# Designing a nanobody against a VapC45 PIN-like protein

The target was the VapC45 PIN-like domain-containing protein from Flavobacteriaceae.

Target sequence: MMKIYIDSNYPRPVLKILEDVHNLQKQKKYEIERWEDNEINENDLKDSIFLVVDFQKKGISIPIIKQSEEGYKTIVCRVMDEKIDRFEFAMTVLRVWPHIIEKSDSKDKLFSFNYGGKKLRGVKIKNE

Starting nanobody, numbered sequentially along the chain: QVQLQESGGGLVQPGGSLRLSCAASGSDIRLHAVGWYRQAPGKQREPVAISSNLGDTEYAEPVKGRFTISRDNAQNKVYLQMNSLKPEDTAVYYCWLNGYTPRGDSWGQGTQVTVSS

Predicted structure:
């Protein structure tokens, strides 16, 4: 079973909404997990999606880039705003969620969307 | 490279209090979820308290109402105030900083907390 691991920066009410909406779908069966709550099998990492939040305003944080370069599919929510509304956060993730699931089949390993945004975009990785 | 150094552990009697401190270097804690985990002898490491950079805090059920996590962003420090300590709180306590990925997490070396008569 493919797993979607979610960063500790996602509020649990947002996780519950995502799980409930996801479980109504007639698509692939996925498990949604928070990795700090569970031991992660190293073999599972390469078949999983990592949904993370990045508060760095100048580019994507280096650890996120390094994880994607190691082959772990990573989807980053970029937060540029000084004020964060949990309702808007939930709406953003739900709005983008079908696109996140769609990328499970992509060979690309790094995607981003903005808090408050509508689009999931592939990220070109500089060779540094 | 992120480094975390805990302090404030020690021996305390039941009902006592301790305040753990964690000094972070190599990254700004404002960019991360931070928290405390603990590991008792023969048990798995478990989360105790987590502070998100969104202002949310989460506590393990056994410590709710007794433990309080806090931050000092200016000094790049994280604290755990532990009140009404019980023998079952005896463990090594680890400071934790979310590295955006499971492999990127940073951990301190741990500080021993012992609660006994």
């Amino acid at each position: 079973m493919m797993k979607i691991y979610i960063d500790s920066n996602y509020p649990r009410p947002v996780l519950k909404i995502l799980e409930d909406v996801h479980n109504l779908q007639k698509q692939k069966k996925y498990e949604i997990e928070r990795w700090e709550d569970n031991e992660i099998n190293e073999n599972d990492l390469k078949d999983s999606i990592f949904l993370v939040v990045d508060f760095q305003k100048k580019g994507i944080s280096i650890p996120i880039i390094k994880q994607s370069e190691e082959g772990y599919k990573t989807i980053v929510c970029r937060v540029m705003d000084e004020k964060i509304d949990r309702f808007e956060f939930a709406m953003t993730v739900l709005r983008v969620w079908p696109h996140i699931i769609e990328k499970s089949d992509s060979k690309d390993k790094l995607f981003s969307f903005n808090y408050g945004g509508k689009k999931l975009r592939g990220v070109k990785i500089k060779n540094e | 490279q992120v480094q975390l150094q805990e302090s404030g552990g020690g021996l305390v009697q039941p009902g006592g209090s301790l305040r753990l401190s964690c000094a972070a270097s190599g990254s700004d804690i404002r960019l991360h979820a931070v928290g405390w985990y603990r590991q008792a002898p023969g048990k798995q490491r478990e989360p105790v308290a987590i502070s998100s950079n969104l202002g949310d805090t989460e506590y393990a059920e056994p410590v709710k109402g007794r433990f309080t996590i806090s931050r000092d962003n200016a000094q790049n420090k994280v604290y755990l105030q532990m009140n009404s300590l019980k023998p079952e709180d005896t463990a090594v306590y680890y400071c934790w900083l979310n590295g955006y990925t499971p492999r990127g997490d940073s951990w301190g070396q741990g500080t021993q907390v012992t609660v006994s008569s």

All structures and binding changes here were computational predictions, and none was measured.

## Candidate 1: p.Asn53Gln

The binder with p.Asn53Gln was predicted to bind about as avidly as the parent sequence (the best design so far). Both side chains at this CDR2 position rested against target Phe55. Glutamine added a backbone hydrogen bond to target Asn9, with no evident net benefit.

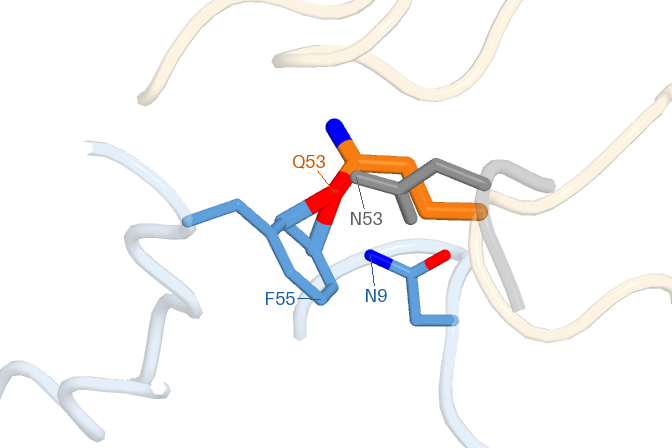
Binder p.Asn53Gln beside target Asn9 and Phe55, with the old side chain gray, the new one orange and target residues blue. The close-ups each come from a single predicted structure, whose polar contacts are dashed; some don't hold up in repeat predictions, and the text doesn't count them.

## Candidate 2: p.His32Thr + p.Asn53Trp + p.Leu54Phe + p.Asp56Tyr

The p.His32Thr + p.Asn53Trp + p.Leu54Phe + p.Asp56Tyr variant engaged the target in the model about as strongly as the parent sequence did. Thr32 in CDR1 remained peripheral. In CDR2, Trp53 reached beyond target Phe55 to Val79 and Ile84, but Phe54 lost leucine's backbone hydrogen bond to target Arg86. Tyr56 traded a salt bridge with that arginine for contact with target Pro13. Gains and losses may have cancelled.

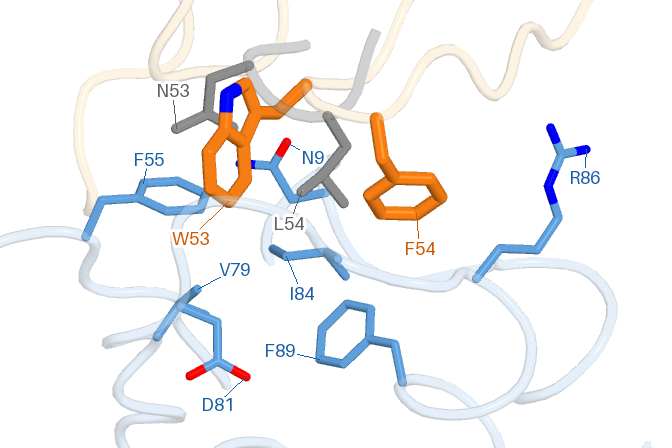
Binder p.Leu54Phe and p.Asn53Trp near target Phe55, Val79, Ile84, Arg86 and Phe89.

## Candidate 3: p.Thr101Trp

Placed in the parent sequence, p.Thr101Trp shifted predicted binding unfavorably. Threonine in CDR3 had rested on target Gln67, whereas the tryptophan variant could not be placed reliably. The large indole ring may not have fitted there.

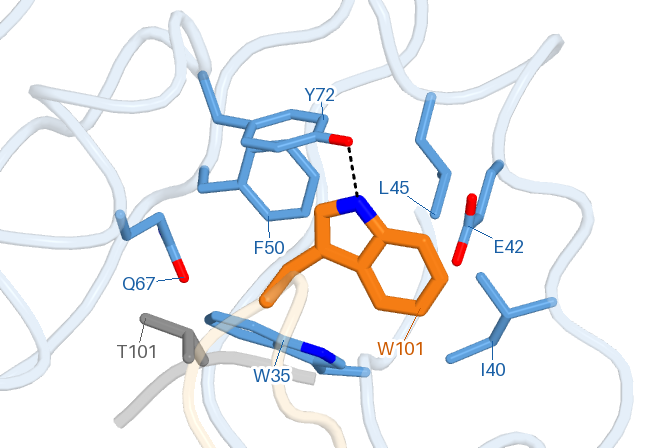
Binder p.Thr101Trp with target Trp35, Phe50, Gln67 and Tyr72.

## Candidate 4: p.Gly55Tyr + p.Asn98Lys + p.Thr101Met + p.Asp105Phe

With p.Gly55Tyr + p.Asn98Lys + p.Thr101Met + p.Asp105Phe present, the binder's hold was expected to loosen. Previously, Asn98 had hydrogen-bonded to target Asp7 and Thr101 had contacted Gln67, while Gly55 and Asp105 grazed target Arg86 and Trp35, respectively. Every replacement added bulk, but without a dependable structure none could be singled out.

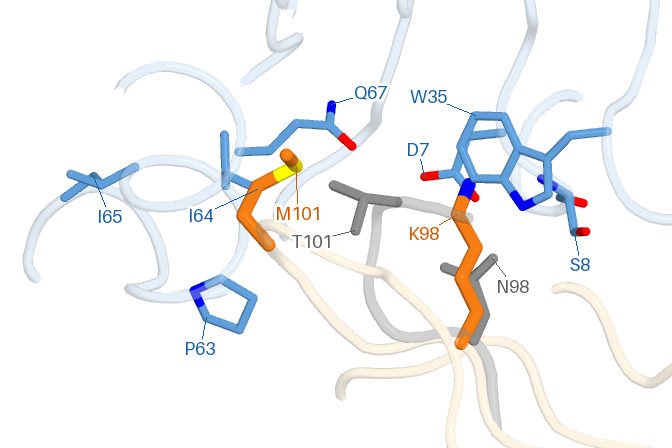
Binder p.Thr101Met and p.Asn98Lys, laid onto the earlier pose, near target Asp7, Ser8, Trp35 and Gln67.

## Candidate 5: p.Thr101Ile

In the model, p.Thr101Ile seemed inconsequential for binding. Isoleucine, β-branched like threonine, kept the contact with target Gln67. Together with the tryptophan result, this suggested that size mattered more here than the hydroxyl group.

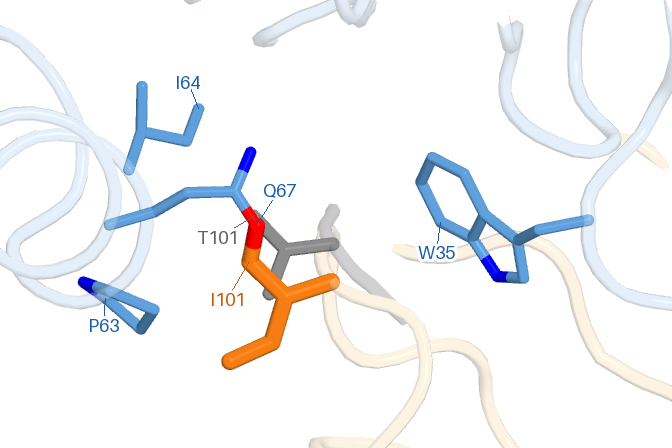
Binder p.Thr101Ile near target Pro63, Ile64 and Gln67.

## Candidate 6: p.Asn53Ala

For the p.Asn53Ala variant, predicted affinity rose, and it became the parent sequence. Alanine kept the contact with target Phe55 and gained a backbone hydrogen bond to Asn9. Glutamine had done the same without benefit, so contacts alone did not explain the gain. A methyl group may have met the aromatic ring without the cost of burying an amide.

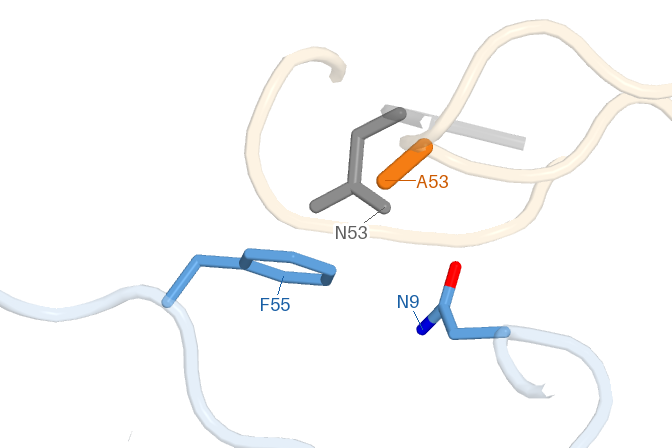
Binder p.Asn53Ala beside target Asn9 and Phe55.

## Candidate 7: p.Ser52Leu + p.Leu54Pro + p.Asp56Gly + p.Pro102Lys

The binder with p.Ser52Leu + p.Leu54Pro + p.Asp56Gly + p.Pro102Lys was predicted to bind far less avidly than the parent sequence. No trustworthy complex emerged. Ser52 had only brushed the target, but Leu54 and Asp56 had both bonded to target Arg86, and Pro102 in CDR3 had nestled among target Trp35, Ile40, Leu45 and Phe50. Proline lacks a backbone NH, glycine cannot form a salt bridge, and lysine suits hydrophobic surroundings poorly. Any of these could have contributed.

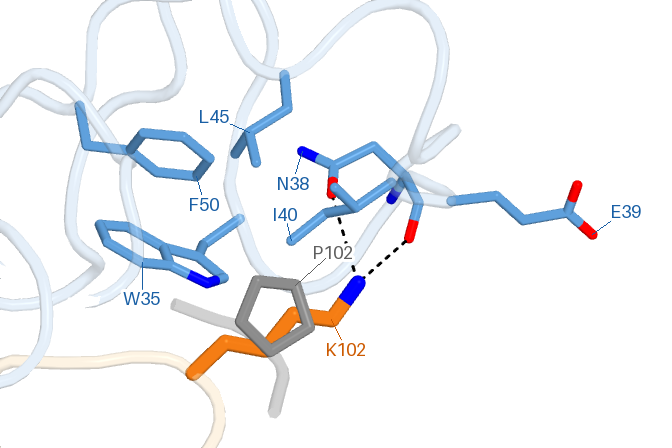
Binder p.Pro102Lys with target Trp35, Ile40, Leu45 and Phe50.

## Candidate 8: p.Leu54Ile

The p.Leu54Ile variant engaged the modelled target about as strongly as the parent sequence did. Isoleucine preserved the contacts with target Pro11, Phe55, Ile84 and Phe89 but lost the backbone hydrogen bond to Arg86. Hydrophobic fit therefore appeared to matter more than that bond.

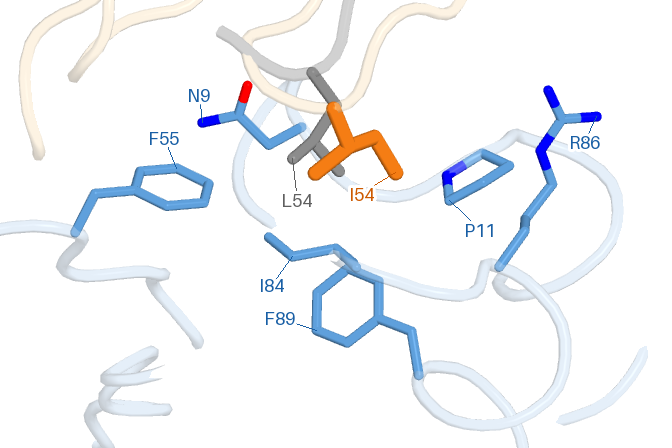
Binder p.Leu54Ile among target Pro11, Phe55, Ile84, Arg86 and Phe89.

## Candidate 9: p.Asn98Gln

Introducing p.Asn98Gln shifted predicted binding very favorably, and the mutation was carried forward. In the current parent sequence, this CDR3 asparagine had hydrogen-bonded to target Asn9. Glutamine instead bonded to target Asp7 and to both the side chain and backbone of Ser8, while lying against Trp35. One extra methylene probably brought the amide within reach of these partners.

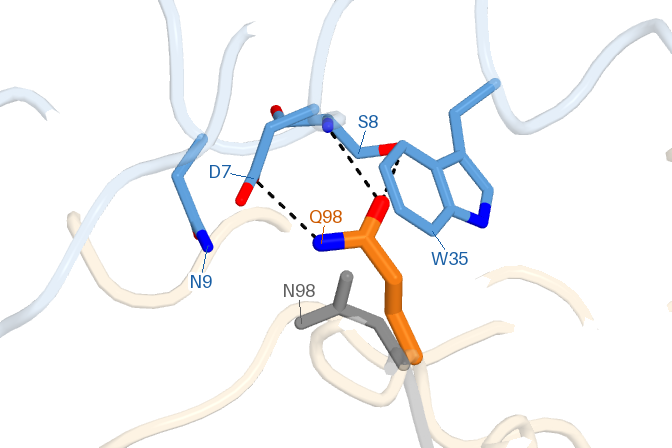
Binder p.Asn98Gln with target Asp7, Ser8, Asn9 and Trp35.

## Candidate 10: p.Ala53Gly

Once p.Ala53Gly was present, the binder's hold was expected to loosen. Glycine kept the backbone hydrogen bond to target Asn9 but lost contact with Phe55. Elsewhere, binder Gln98 lost its bond to target Asp7, and framework Tyr37 let go of target Glu36. Alanine's methyl group apparently helped seat the binder.

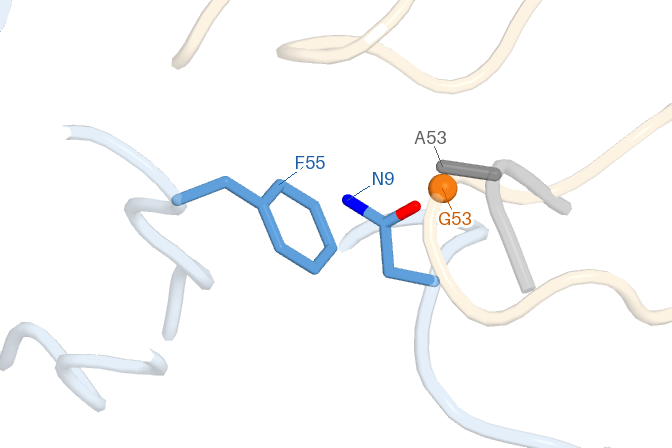
Binder p.Ala53Gly beside target Asn9 and Phe55.

## Candidate 11: p.Leu54Glu + p.Asp56Tyr + p.Tyr100Glu + p.Pro102Leu

Together, p.Leu54Glu + p.Asp56Tyr + p.Tyr100Glu + p.Pro102Leu seemed highly unfavorable to predicted binding. The variant's placement was uncertain. Glutamates replaced Leu54, which had lain against target Phe55, Ile84 and Phe89, and CDR3 Tyr100, which had covered target Ser61, Pro63 and Ile64. Burying charge on these largely nonpolar surfaces was plausibly costly, although losing Asp56's salt bridge or Pro102's fit against target Trp35 could also have mattered.

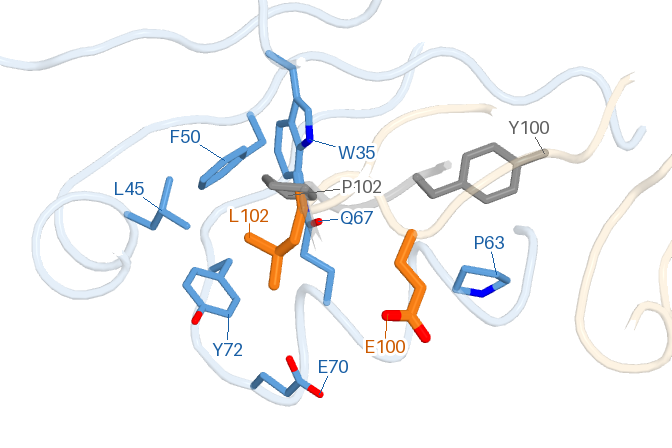
Binder p.Pro102Leu and p.Tyr100Glu near target Trp35, Phe50, Pro63 and Gln67.

## Candidate 12: p.Gly55Val

For the p.Gly55Val variant, predicted affinity fell sharply. This CDR2 glycine had made no lasting target contact, and valine only skimmed target Arg86, while binder Gln98 lost its bond to target Asp7. These small changes hardly explained the drop. Glycine may have allowed a loop conformation that valine strained.

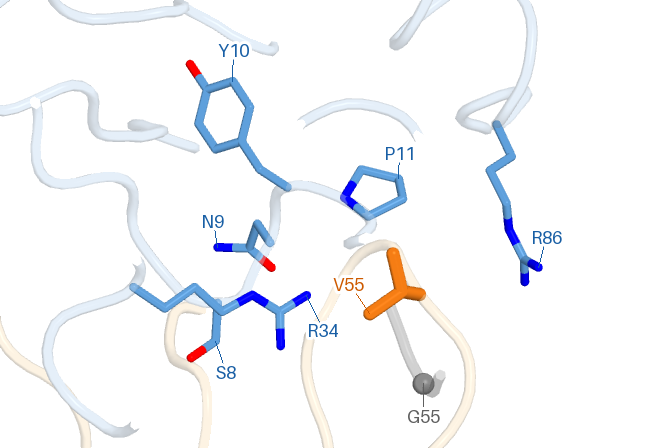
Binder p.Gly55Val, with the old binder laid onto the new pose, near target Asn9, Pro11, Arg34 and Arg86.

## Candidate 13: p.Glu58Val

The binder with p.Glu58Val was predicted to bind more avidly than the parent sequence, which it replaced. Glu58 in CDR2 had initially formed salt bridges with target Arg12 and Arg34, but by now it merely leaned on Arg12 and sat near the like-charged Glu36. Valine scarcely reached Arg12, so relief of repulsion was the likelier benefit.

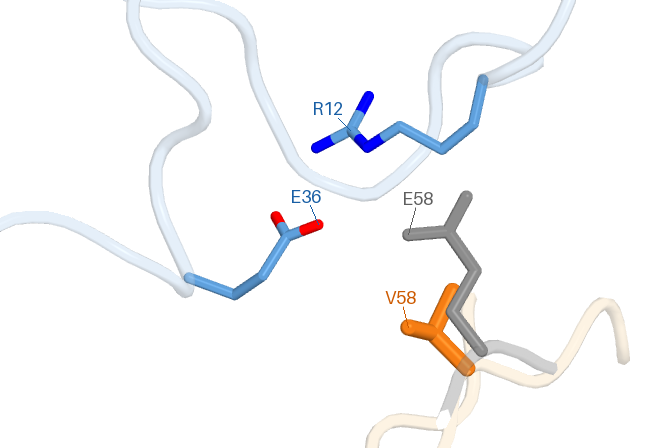
Binder p.Glu58Val near target Arg12 and Glu36.

## Candidate 14: p.Leu54Met

The p.Leu54Met variant engaged the target less strongly in the model than the parent sequence did. Methionine retained target Phe55, Ile84, Phe89 and the backbone bond to Arg86, exchanging packing against Arg86 for Pro11. Such similar contacts left the loss unexplained, though a flexible chain may cost more to immobilize than branched leucine or isoleucine.

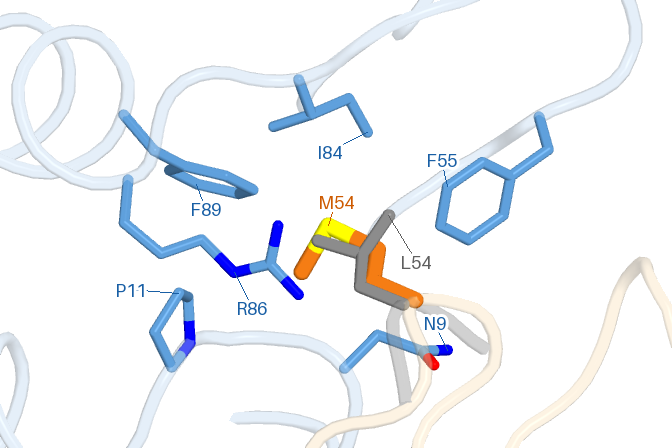
Binder p.Leu54Met among target Pro11, Phe55, Ile84, Arg86 and Phe89.

## Candidate 15: p.Leu31Gln + p.Gly99Ala + p.Arg103Ile + p.Gly104Ser

Combining p.Leu31Gln + p.Gly99Ala + p.Arg103Ile + p.Gly104Ser shifted predicted binding favorably, and all four were kept. In CDR3, Arg103 had formed a salt bridge with target Glu42 and a hydrogen bond to Tyr72, whereas isoleucine lay against Glu42 and Leu45. Binder Thr101 and Pro102 gained contacts with target Tyr72 and Tyr5, respectively. Gln31, Ala99 and Ser104 made little or no contact, though replacing glycines might have stiffened CDR3. No mutation could be credited individually.

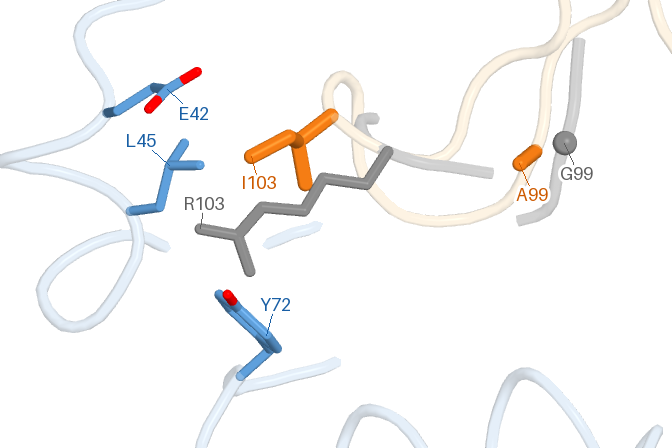
Binder p.Arg103Ile and p.Gly99Ala, shown with target Glu42, Leu45 and Tyr72.

## Candidate 16: p.Ala53Asn + p.Gln98Glu + p.Tyr100Phe + p.Ile103Arg

With p.Ala53Asn + p.Gln98Glu + p.Tyr100Phe + p.Ile103Arg present, the binder's hold was expected to loosen greatly. The model found no convincing arrangement. Positions 53 and 103 reverted to their starting residues, and position 100, previously against target Val52, Pro63 and Ile64, lost its hydroxyl. Glu98 replaced a hydrogen-bond donor beside target Asp7 with a like charge, a plausible but untested cause.

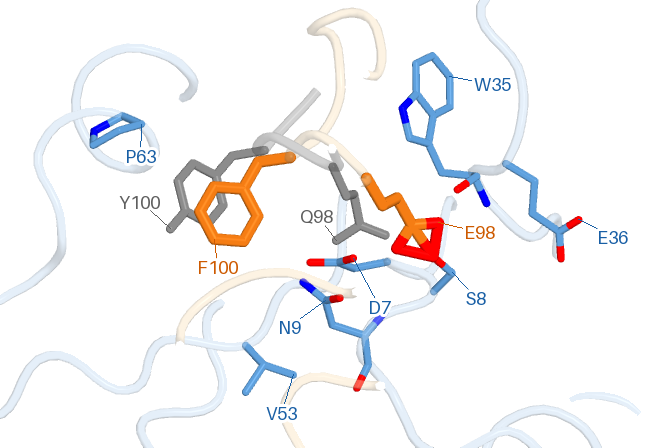
Binder p.Tyr100Phe and p.Gln98Glu near target Asp7, Ser8, Trp35 and Pro63.

## Candidate 17: p.His32Tyr

It seemed that p.His32Tyr was inconsequential for predicted binding. Both side chains only grazed target Asn9, suggesting that this CDR1 position contributed little directly.

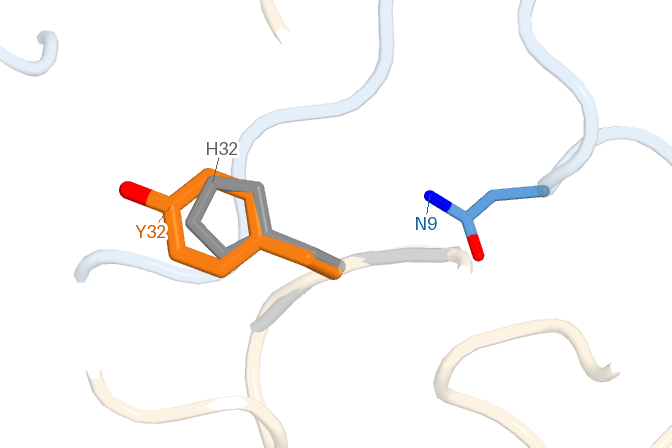
Binder p.His32Tyr near target Asn9.

## Candidate 18: p.Asp105Tyr

For the p.Asp105Tyr variant, predicted affinity fell steeply. This CDR3 aspartate had hydrogen-bonded to target Trp35, while tyrosine found no steady partner. Binder Tyr100, Thr101 and Pro102 also lost their respective contacts with target Val52, Tyr72 and Tyr5, despite some gains elsewhere. The aspartate probably helped position the whole loop.

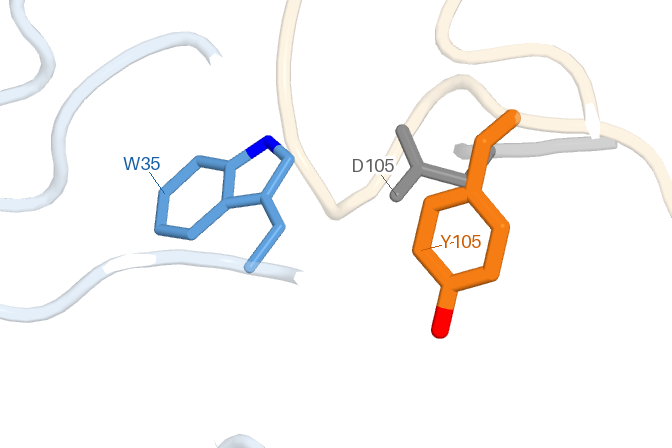
Binder p.Asp105Tyr near target Trp35.

## The final design and the target's preferences

Candidate 15 was the best overall, with a confidently modelled interface and much stronger predicted binding than the start. It carried p.Leu31Gln + p.Asn53Ala + p.Glu58Val + p.Asn98Gln + p.Gly99Ala + p.Arg103Ile + p.Gly104Ser.

Final sequence: QVQLQESGGGLVQPGGSLRLSCAASGSDIRQHAVGWYRQAPGKQREPVAISSALGDTVYAEPVKGRFTISRDNAQNKVYLQMNSLKPEDTAVYYCWLQAYTPISDSWGQGTQVTVSS

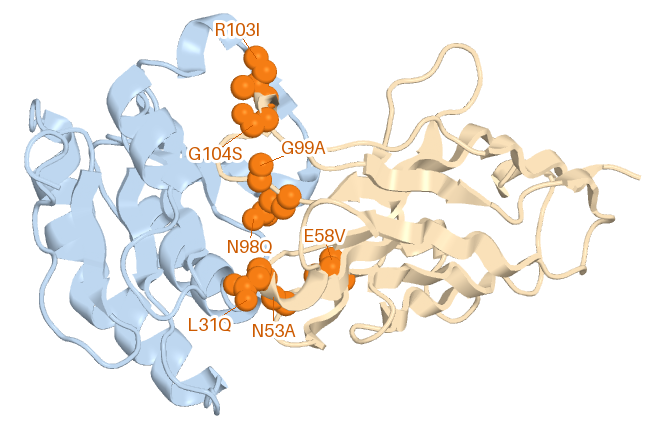
The final complex, with the target pale blue, the binder pale orange and side chains that differ from the start as orange spheres.

In CDR2, the predictions favored alanine at 53 against target Phe55, a branched aliphatic residue at 54 against target Phe55, Ile84 and Phe89, glycine at 55, and uncharged valine at 58 near target Glu36. Binder Asp56 retained its salt bridge with target Arg86, though it was never tested alone.

In CDR3, they favored glutamine at 98 for target Asp7 and Ser8, a modest side chain at 101, and aspartate at 105 for target Trp35. Binder Tyr100, Pro102 and Ile103 covered largely hydrophobic surfaces, although their individual contributions were not isolated. Framework Tyr37 supported these loops by bonding to the backbone of target Glu36.

The predictions argued against glycine at 53, methionine at 54, valine at 55, tryptophan at 101 and tyrosine at 105. Less certainly, they disfavored placing charges on the hydrophobic patches or an acid beside target Asp7.